Mutating a nanobody against ribosomal protein uS8

The target is the bacterial small ribosomal subunit protein uS8: MTDPIADFLTRIRNATTAQHRWVEIPASKLKARIALILKTKGYIKDFILVEDGKQGMLRLYLKYLSDGRLEFSQPHRGY

The starting nanobody, numbered sequentially along its chain: QVQLQESGGGLVQAGGSLRLSCAASERLSSFSVMGWFRQAPGREREFLAQILIKFGVPYYAESVKDRTTISRDNAKNTVYLEMNNLNADDTGIYFCAAKKGGFLSGPEYYAYWGQGTQVTVSS

Computed backbone of the complex, before any changes:
């Protein structure tokens, strides 16, 4: 697995373990495609692009079951 | 202030294709997502496709993904919808929409709307 994909998934896993509401990563086309797959499969609630004057940041809103695991159901609302 | 103008509608024969354009009154980069919807009389607006403007990443409704393409041209401030193999069920008013929020696809998440263009599919 390439470093960019592994780093991306590791950041999501660490944020999920820490029960954070969202995680931010530097944006790229590849990461945006992965974020879309995660949203479509129900692993995250949604994502947005946060402009920072550079490549931008992807902010992924994490989704949890009542027991703290990732939820596979549809996201609630957009942000 | 934001204005979206659809064009390219009209009468199309069954089995044919359509190509719609949506010209924006400002740079496409001012939006995060642009999309296309359609509406037949007495029905709710149906999501067709959307595109994340910055990276050109598309997302399609399952019902039309095999014959539909969304694209954008930043230089022309324009987003396009191409749909092939049309049938009578594709008749309706097609709307361009835009938002500055996240990637949820329901019409309630879109802030800016065009007036729509009529597409009629005949045999």
């Amino acid at each position: 697995m390439t470093d960019p994909i592994a780093d991306f998934l590791t950041r999501i896993r660490n944020a999920t373990t820490a029960q954070h509401r969202w995680v931010e990563i530097p944006a790229s086309k590849l990461k945006a495609r992965i974020a879309l797959i995660l949203k479509t499969k129900g692993y995250i609630k949604d994502f947005i692009l946060v402009e920072d004057g550079k490549q931008g940041m992807l902010r992924l809103y994490l989704k949890y079951l009542s027991d703290g695991r990732l939820e596979f159901s549809q996201p609630h609302r957009g942000y | 202030q934001v204005q979206l103008q659809e064009s390219g509608g009209g009468l199309v024969q069954a089995g044919g294709s359509l190509r719609l354009s949506c010209a924006a009154s400002e740079r496409l980069s001012s939006f995060s997502v642009m999309g296309w919807f359609r509406q037949a009389p007495g029905r709710e607006r149906e999501f067709l496709a959307q595109i994340l403007i910055k990276f050109g990443v598309p997302y399609y409704a399952e019902s039309v993904k095999d014959r539909t393409t969304i694209s954008r041209d930043n230089a022309k401030n324009t987003v396009y919808l191409e749909m092939n193999n049309l049938n009578a069920d594709d008749t309706g008013i097609y709307f361009c929409a835009a938002k500055k929020g996240g990637f949820l696809s329901g019409p309630e998440y879109y802030a800016y709307w065009g007036q729509g263009t009529q597409v009629t599919v005949s045999s």

All structures and binding outcomes here are computed, not measured.

Step 1. Val57→Ile/Leu104→Asp. Val57, in CDR2, rests against target Arg33, and Leu104, in CDR3, against target Lys39 and Asp46. Per the model, the pair probably boosts affinity, and it becomes the reference. The larger Ile57 also reaches target Lys29 and Ala32, while Asp104 forms a salt bridge with Lys39 despite the nearby like charge of Asp46. Either gain could be responsible.

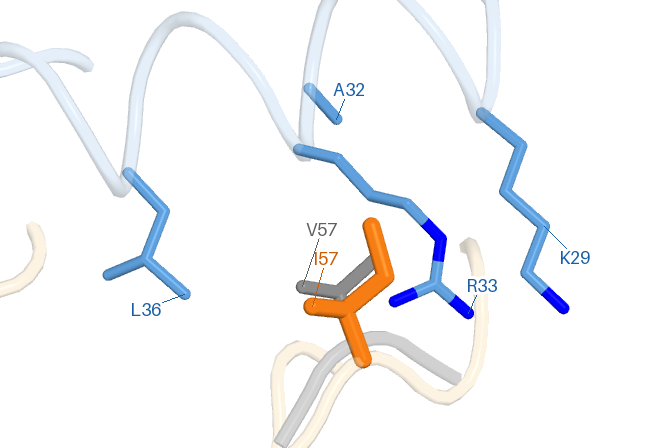
Val57→Ile near target Lys29, Ala32 and Arg33, with the old side chain gray, the new one orange and target residues blue. Only one of the repeated predictions is pictured each time, with dashes for its possible hydrogen bonds; a bond that most other predictions lack is treated as absent in the text.

Step 2. Ile57→Leu/Phe103→Pro. Ile57 covers target Lys29, Ala32 and Arg33; Phe103 lies on target Leu36 and Phe47, its backbone hydrogen-bonded to Asp46. With these mutations, the binder is predicted to grip worse. Leu57 keeps the same partners, but the pose shifts, Pro103 bonds through its backbone to target Arg59, and the Asp104 salt bridge breaks. Lost hydrophobic packing at 103 is a plausible cause.

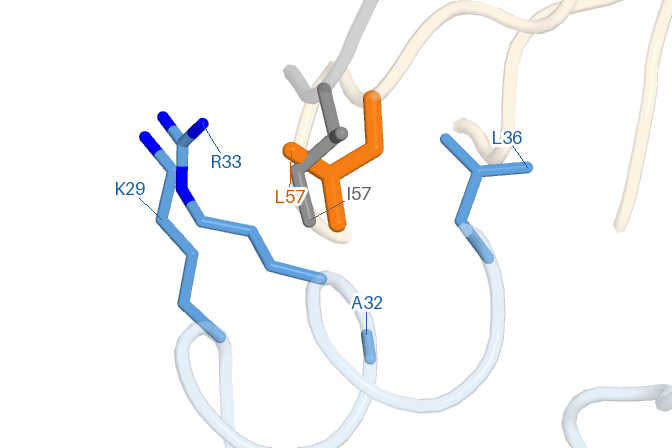
Ile57→Leu beside target Lys29, Ala32 and Arg33.

Step 3. Leu52→Ile/Tyr59→Arg. In CDR2, Leu52 touches target Leu49, and Tyr59 touches target Leu36 and Thr40. When you put these into the binder, predicted affinity falls. Ile52 moves to target Phe47, and Arg59 keeps only Leu36. A positive charge may be unwelcome on this helix, which also carries Lys39.

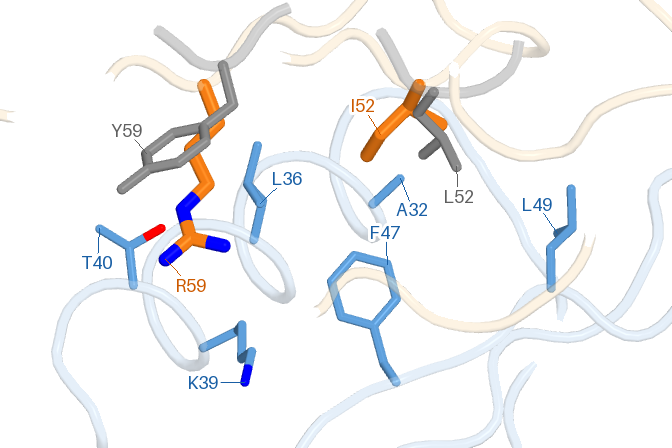
Leu52→Ile/Tyr59→Arg with target Leu36, Thr40, Phe47 and Leu49.

Step 4. Lys54→Tyr/Phe55→Thr/Phe103→Met. Lys54 contacts target Leu49, pairs with Glu51 and hydrogen-bonds to the Gln55 backbone. Phe55 covers target Ala27, Ser28, Lys29, Ala32 and Leu49, and Phe103 covers Leu36 and Phe47. The modelled interface is likely far worse than the reference's. No reliable pose emerges, perhaps because CDR2 loses both a charge pair and a broad ring.

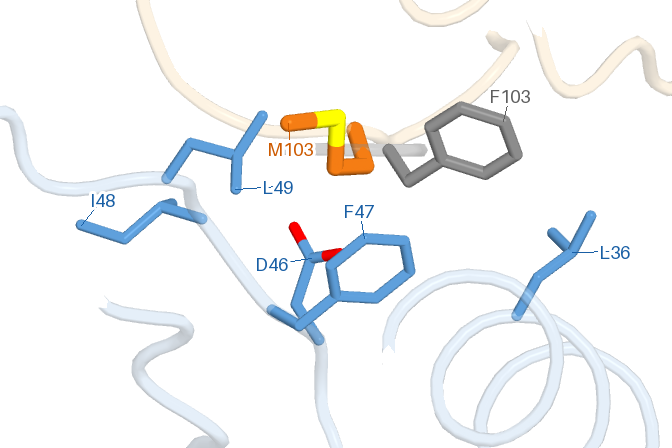
Phe103→Met laid onto the earlier pose, near target Leu36 and Phe47.

Step 5. Gly102→Arg/Asp104→Lys. Gly102 grazes the target strand from Asp46 to Ile48, and Asp104 pairs with target Lys39. The model suggests much lower affinity and cannot place the binder with confidence. Lys104 would face a like charge, and arginine may not fit where glycine sits.

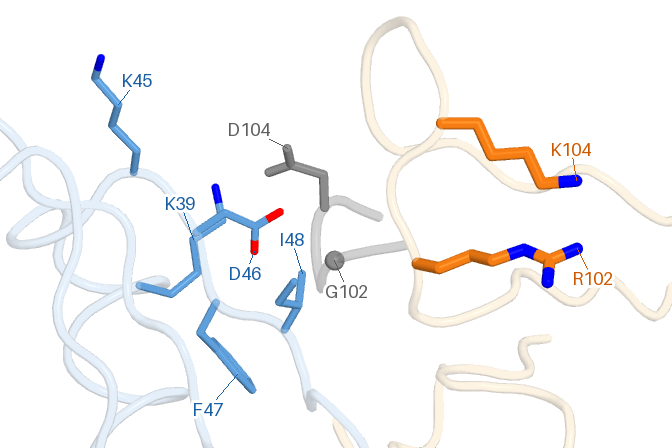
Gly102→Arg/Asp104→Lys laid onto the earlier pose, near target Lys39, Asp46 and Ile48.

Step 6. Ile57→Leu/Gly102→Met/Phe103→Val. Ile57 sits on the target helix at Ala32, Gly102 skims the strand, and Phe103 meets target Leu36 and Phe47. This binder is expected to grip far worse, and its pose is again uncertain. Adding bulk at 102 while trimming 103 may spoil the fit of CDR3.

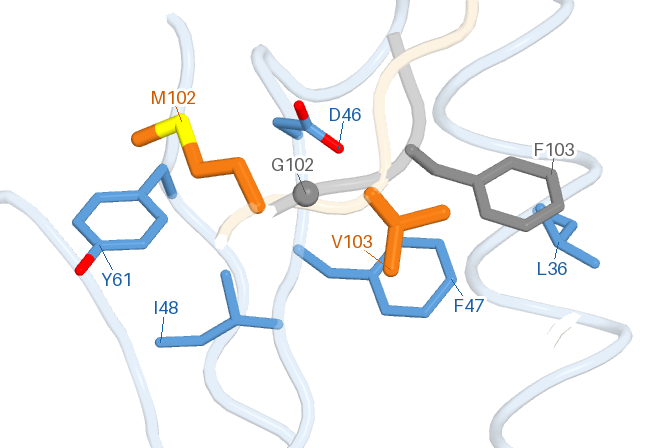
Gly102→Met/Phe103→Val near target Leu36, Asp46, Phe47 and Ile48.

Step 7. Phe55→Tyr/Asp104→Phe. Phe55 lies between the target's Ala27–Ala32 stretch and Leu49; Asp104 holds the salt bridge to Lys39. Predicted affinity rises, and this design becomes the reference. Tyr55 keeps most of the ring's packing and adds a hydrogen bond to the target Ser28 backbone. Phe104 takes over target Leu36 and Phe47, with backbone bonds to Asp46 and Phe47, while Phe103 moves onto target Asp46, Ile48 and Tyr61. Together these gains apparently outweigh the lost salt bridge.

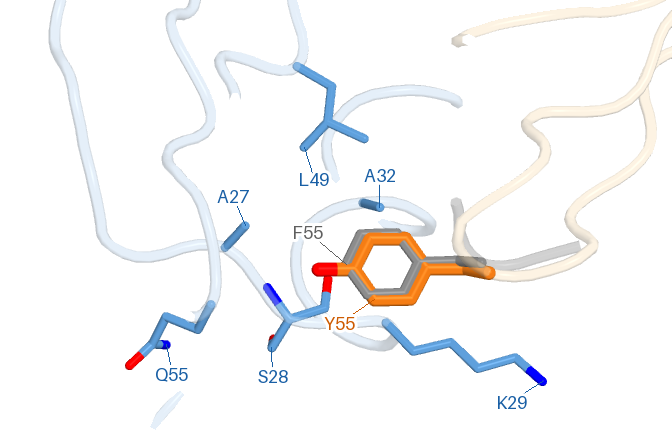
Phe55→Tyr among target Ser28, Lys29, Ala32 and Leu49.

Step 8. Tyr55→Glu/Phe103→His. Tyr55 bonds to target Ser28 and packs around it; Phe103 rests on target Asp46, Ile48 and Tyr61. The computed interface is likely much poorer than the reference's, with no dependable pose. Both replacements are more polar and probably cover these surfaces badly.

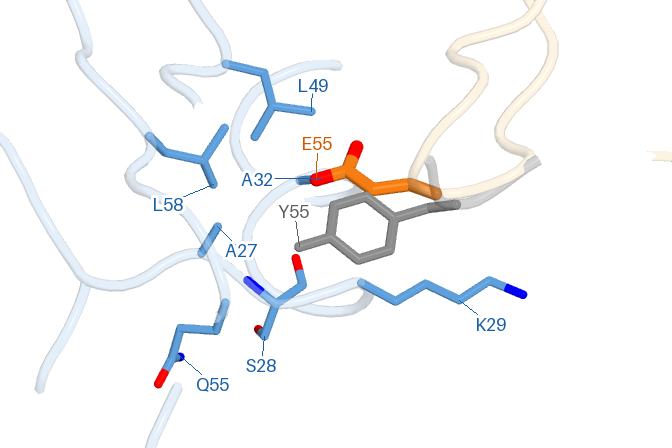
Tyr55→Glu laid onto the earlier pose, near target Ser28, Lys29 and Leu49.

Step 9. Pro58→Leu/Phe103→Leu. Pro58 only brushes target Leu36, and Phe103 contacts target Asp46, Ile48 and Tyr61. Per the model, the pair probably lowers affinity. Both leucines keep those partners, yet Tyr55 loses its bond to target Ser28. Removing proline may loosen CDR2, though the contacts do not establish this.

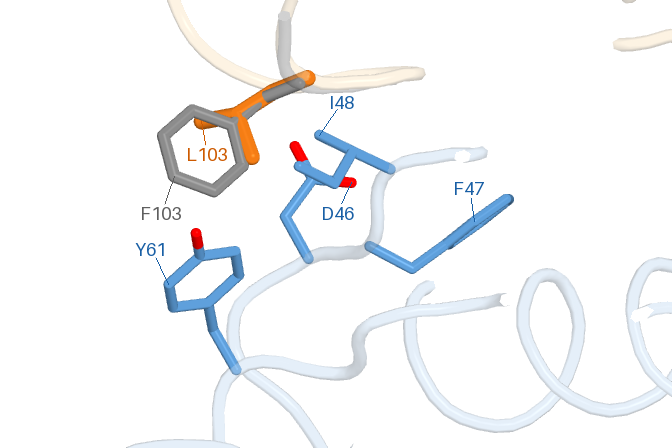
Phe103→Leu against target Asp46, Ile48 and Tyr61.

Step 10. Ile57→Leu/Phe104→Leu. Ile57 now touches target Ala32 and Arg33, and Phe104 covers target Leu36 and Phe47. The predicted grip is weaker. Leu57 keeps its partners, but Leu104 holds only target Asp46. Phe103 returns to Leu36 and Phe47, abandoning Ile48 and Tyr61, so CDR3 seems to cover one patch where it covered two.

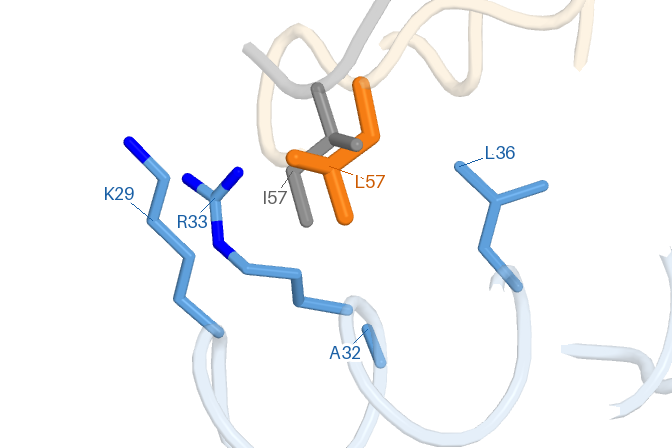
Ile57→Leu near target Ala32 and Arg33.

Step 11. Tyr55→Phe/Phe104→Tyr. Tyr55 hydrogen-bonds to target Ser28, and Phe104 sits on target Leu36 and Phe47. With both in the binder, modelled affinity falls sharply. Phe55 still packs but cannot make that bond, and Tyr104 finds no lasting contact. A hydroxyl seems useful beside exposed backbone and awkward in the hydrophobic site.

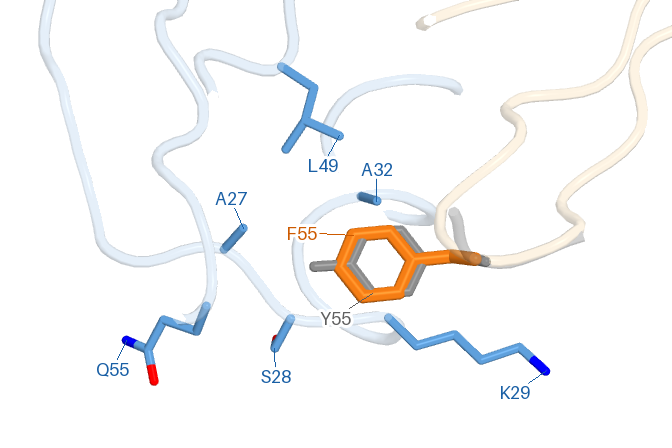
Tyr55→Phe beside target Ala27, Ser28, Lys29 and Ala32.

Step 12. Leu52→Phe/Gly102→Val. Leu52 lightly touches target Ala32, Phe47 and Leu49, and Gly102 skims Phe47 and Ile48. The predicted interface is likely far worse than the reference's. Phe52 packs on all three of its neighbors and Val102 on Ile48, but Tyr55 loses target Leu49, and Phe103 loses target Asp46 and Tyr61. Added bulk may displace more useful contacts.

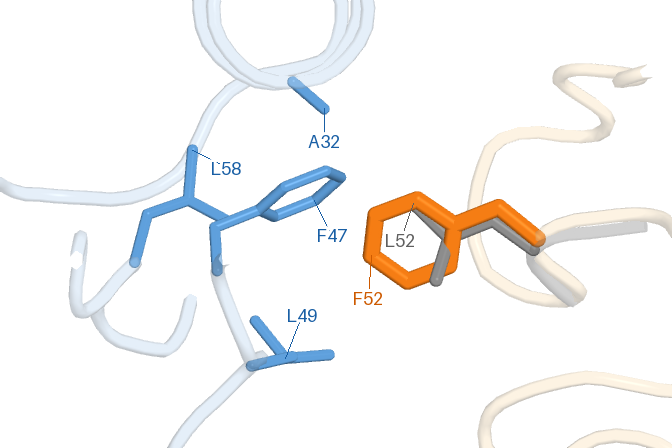
Leu52→Phe among target Ala32, Phe47 and Leu49.

Step 13. Tyr59→Arg/Phe104→Leu. Both old rings touch target Leu36, and Phe104 also reaches Phe47 and makes backbone bonds to the strand. The model points to much lower affinity. Arg59 keeps Leu36, but Leu104 retains only Phe47 packing, and Tyr55 leaves target Leu49. Leucine probably anchors this site less well than the ring.

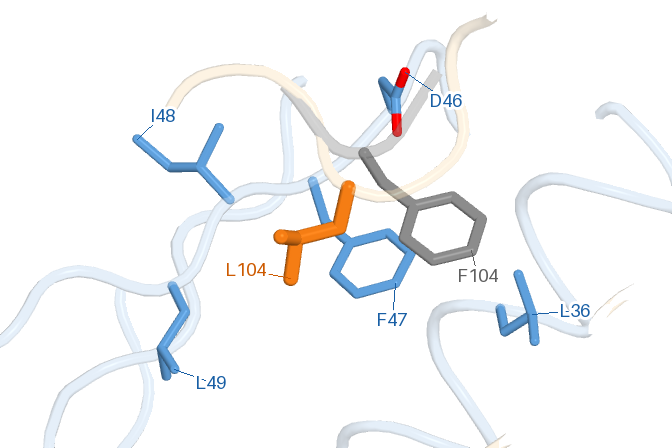
Phe104→Leu near target Leu36, Asp46 and Phe47.

Step 14. Gly102→Thr/Phe104→Leu. Gly102 lies close to target Phe47 and Ile48, and Phe104 covers target Leu36 and Phe47. This binder is predicted to grip far worse. Thr102 makes only glancing contact, Leu104 touches just target Asp46, and Phe103 loses Asp46 and Ile48. The Tyr55 hydrogen bond also goes. As with the other replacements of Gly102, crowding against the strand may contribute.

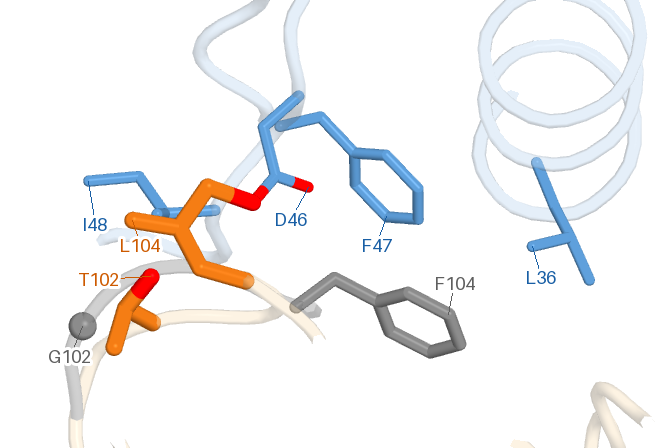
Gly102→Thr/Phe104→Leu near target Asp46, Phe47 and Ile48.

Step 15. Lys54→Val/Ile57→Leu/Ser105→Ala. Lys54 engages target Leu49, Glu51 and Gln55, Ile57 touches Ala32 and Arg33, and Ser105 hydrogen-bonds to Asp46. Computed affinity drops steeply. Leu57 keeps its partners, but Val54 retains only Leu49 and Ala105 scarcely reaches Asp46. Losing the salt bridge and hydrogen bonds is the likely cost.

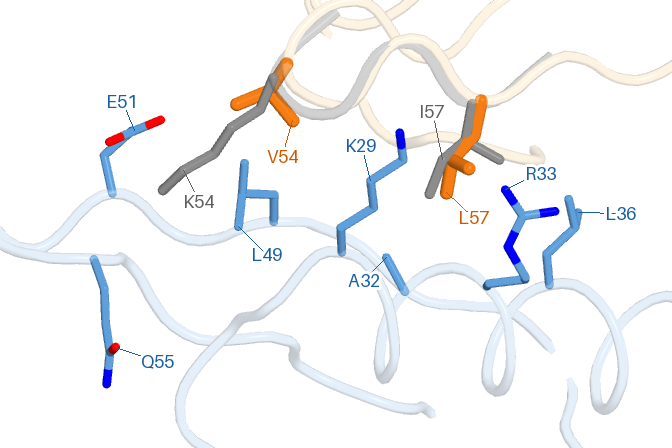
Lys54→Val/Ile57→Leu with target Ala32, Arg33, Leu49, Glu51 and Gln55.

Step 16. Tyr55→Asp/Phe104→Tyr. Tyr55 spans target Ser28, Lys29, Ala32 and Leu49, and Phe104 occupies Leu36 and Phe47. The modelled interface is likely far below the reference's, and no convincing pose appears. A short acid probably cannot replace the ring's packing, even near target Lys29, and tyrosine may again fit poorly at 104.

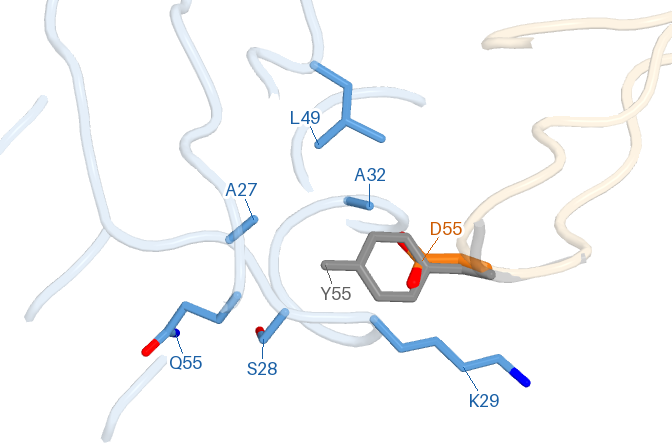
Tyr55→Asp laid onto the earlier pose, near target Ser28, Lys29 and Leu49.

Step 17. Leu52→Ile/Phe103→Met/Phe104→Asp. Leu52 grazes target Ala32, Phe47 and Leu49; Phe103 lies on target Asp46, Ile48 and Tyr61, and Phe104 on Leu36 and Phe47. Per the model, the trio probably boosts affinity, and it becomes the reference. Ile52 packs on Phe47, Met103 takes over Leu36 and Phe47 and reaches Lys39, and Asp104 restores the Lys39 salt bridge. Tyr55 adds a backbone bond to target Lys29, and Tyr59 moves from Leu36 to Thr40. CDR3 seems to benefit from combining hydrophobic cover with a charge pair. Ile52 and Met103 each appeared in a losing design, so their companions matter.

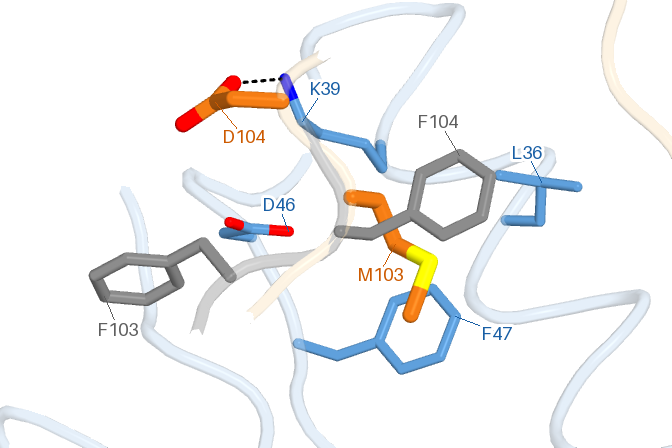
Phe103→Met/Phe104→Asp near target Leu36, Lys39, Asp46 and Phe47, with the old binder laid onto the new pose.

Step 18. Ser105→Thr/Tyr109→Asp. Neither CDR3 residue makes a stable target contact in the reference. With these mutations, the predicted grip is about the same, and the reference stays. Neither replacement engages the target, which probably explains the indifference.

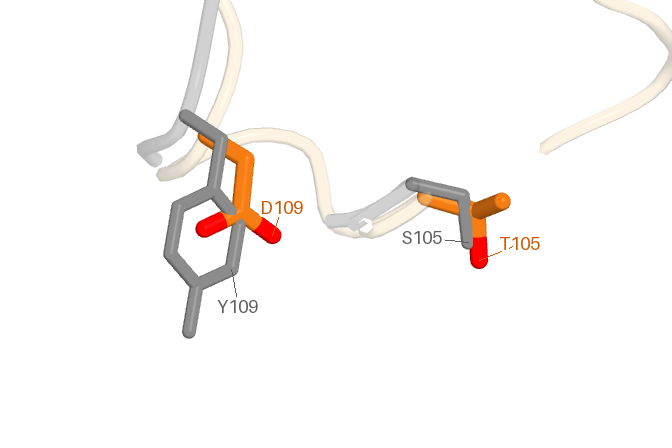
Ser105→Thr/Tyr109→Asp, with no target residue close enough to draw.

The best design comes from step 17 and carries Leu52→Ile/Phe55→Tyr/Val57→Ile/Phe103→Met/Leu104→Asp. Its interface is confidently modelled, and it is predicted to bind far better than the start: QVQLQESGGGLVQAGGSLRLSCAASERLSSFSVMGWFRQAPGREREFLAQIIIKYGIPYYAESVKDRTTISRDNAKNTVYLEMNNLNADDTGIYFCAAKKGGMDSGPEYYAYWGQGTQVTVSS

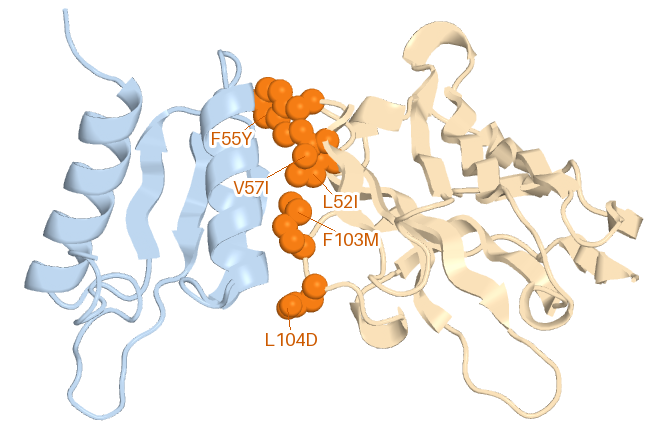
The final complex, target pale blue and binder pale orange, with side chains that differ from the start as orange spheres.

Since mutations always come in groups, preferences at single positions are inferences. In CDR2, the predictions favor lysine at 54 to pair with target Glu51, and an aromatic ring at 55, preferably tyrosine, to cover Ser28, Lys29, Ala32 and Leu49 and bond to the backbone. They favor isoleucine at 57 against target Ala32 and Arg33, with isoleucine at 52 on Phe47 and tyrosine at 59 near Thr40.

In CDR3, they favor glycine at 102 and a large hydrophobic side chain on target Leu36 and Phe47. Phenylalanine at 104 can supply it, but the best combination uses methionine at 103, leaving aspartate at 104 to pair with target Lys39.

The predictions argue against replacing Lys54 or Gly102, small or acidic residues at 55, leucine at 57, arginine at 59, and lysine, leucine or tyrosine at 104.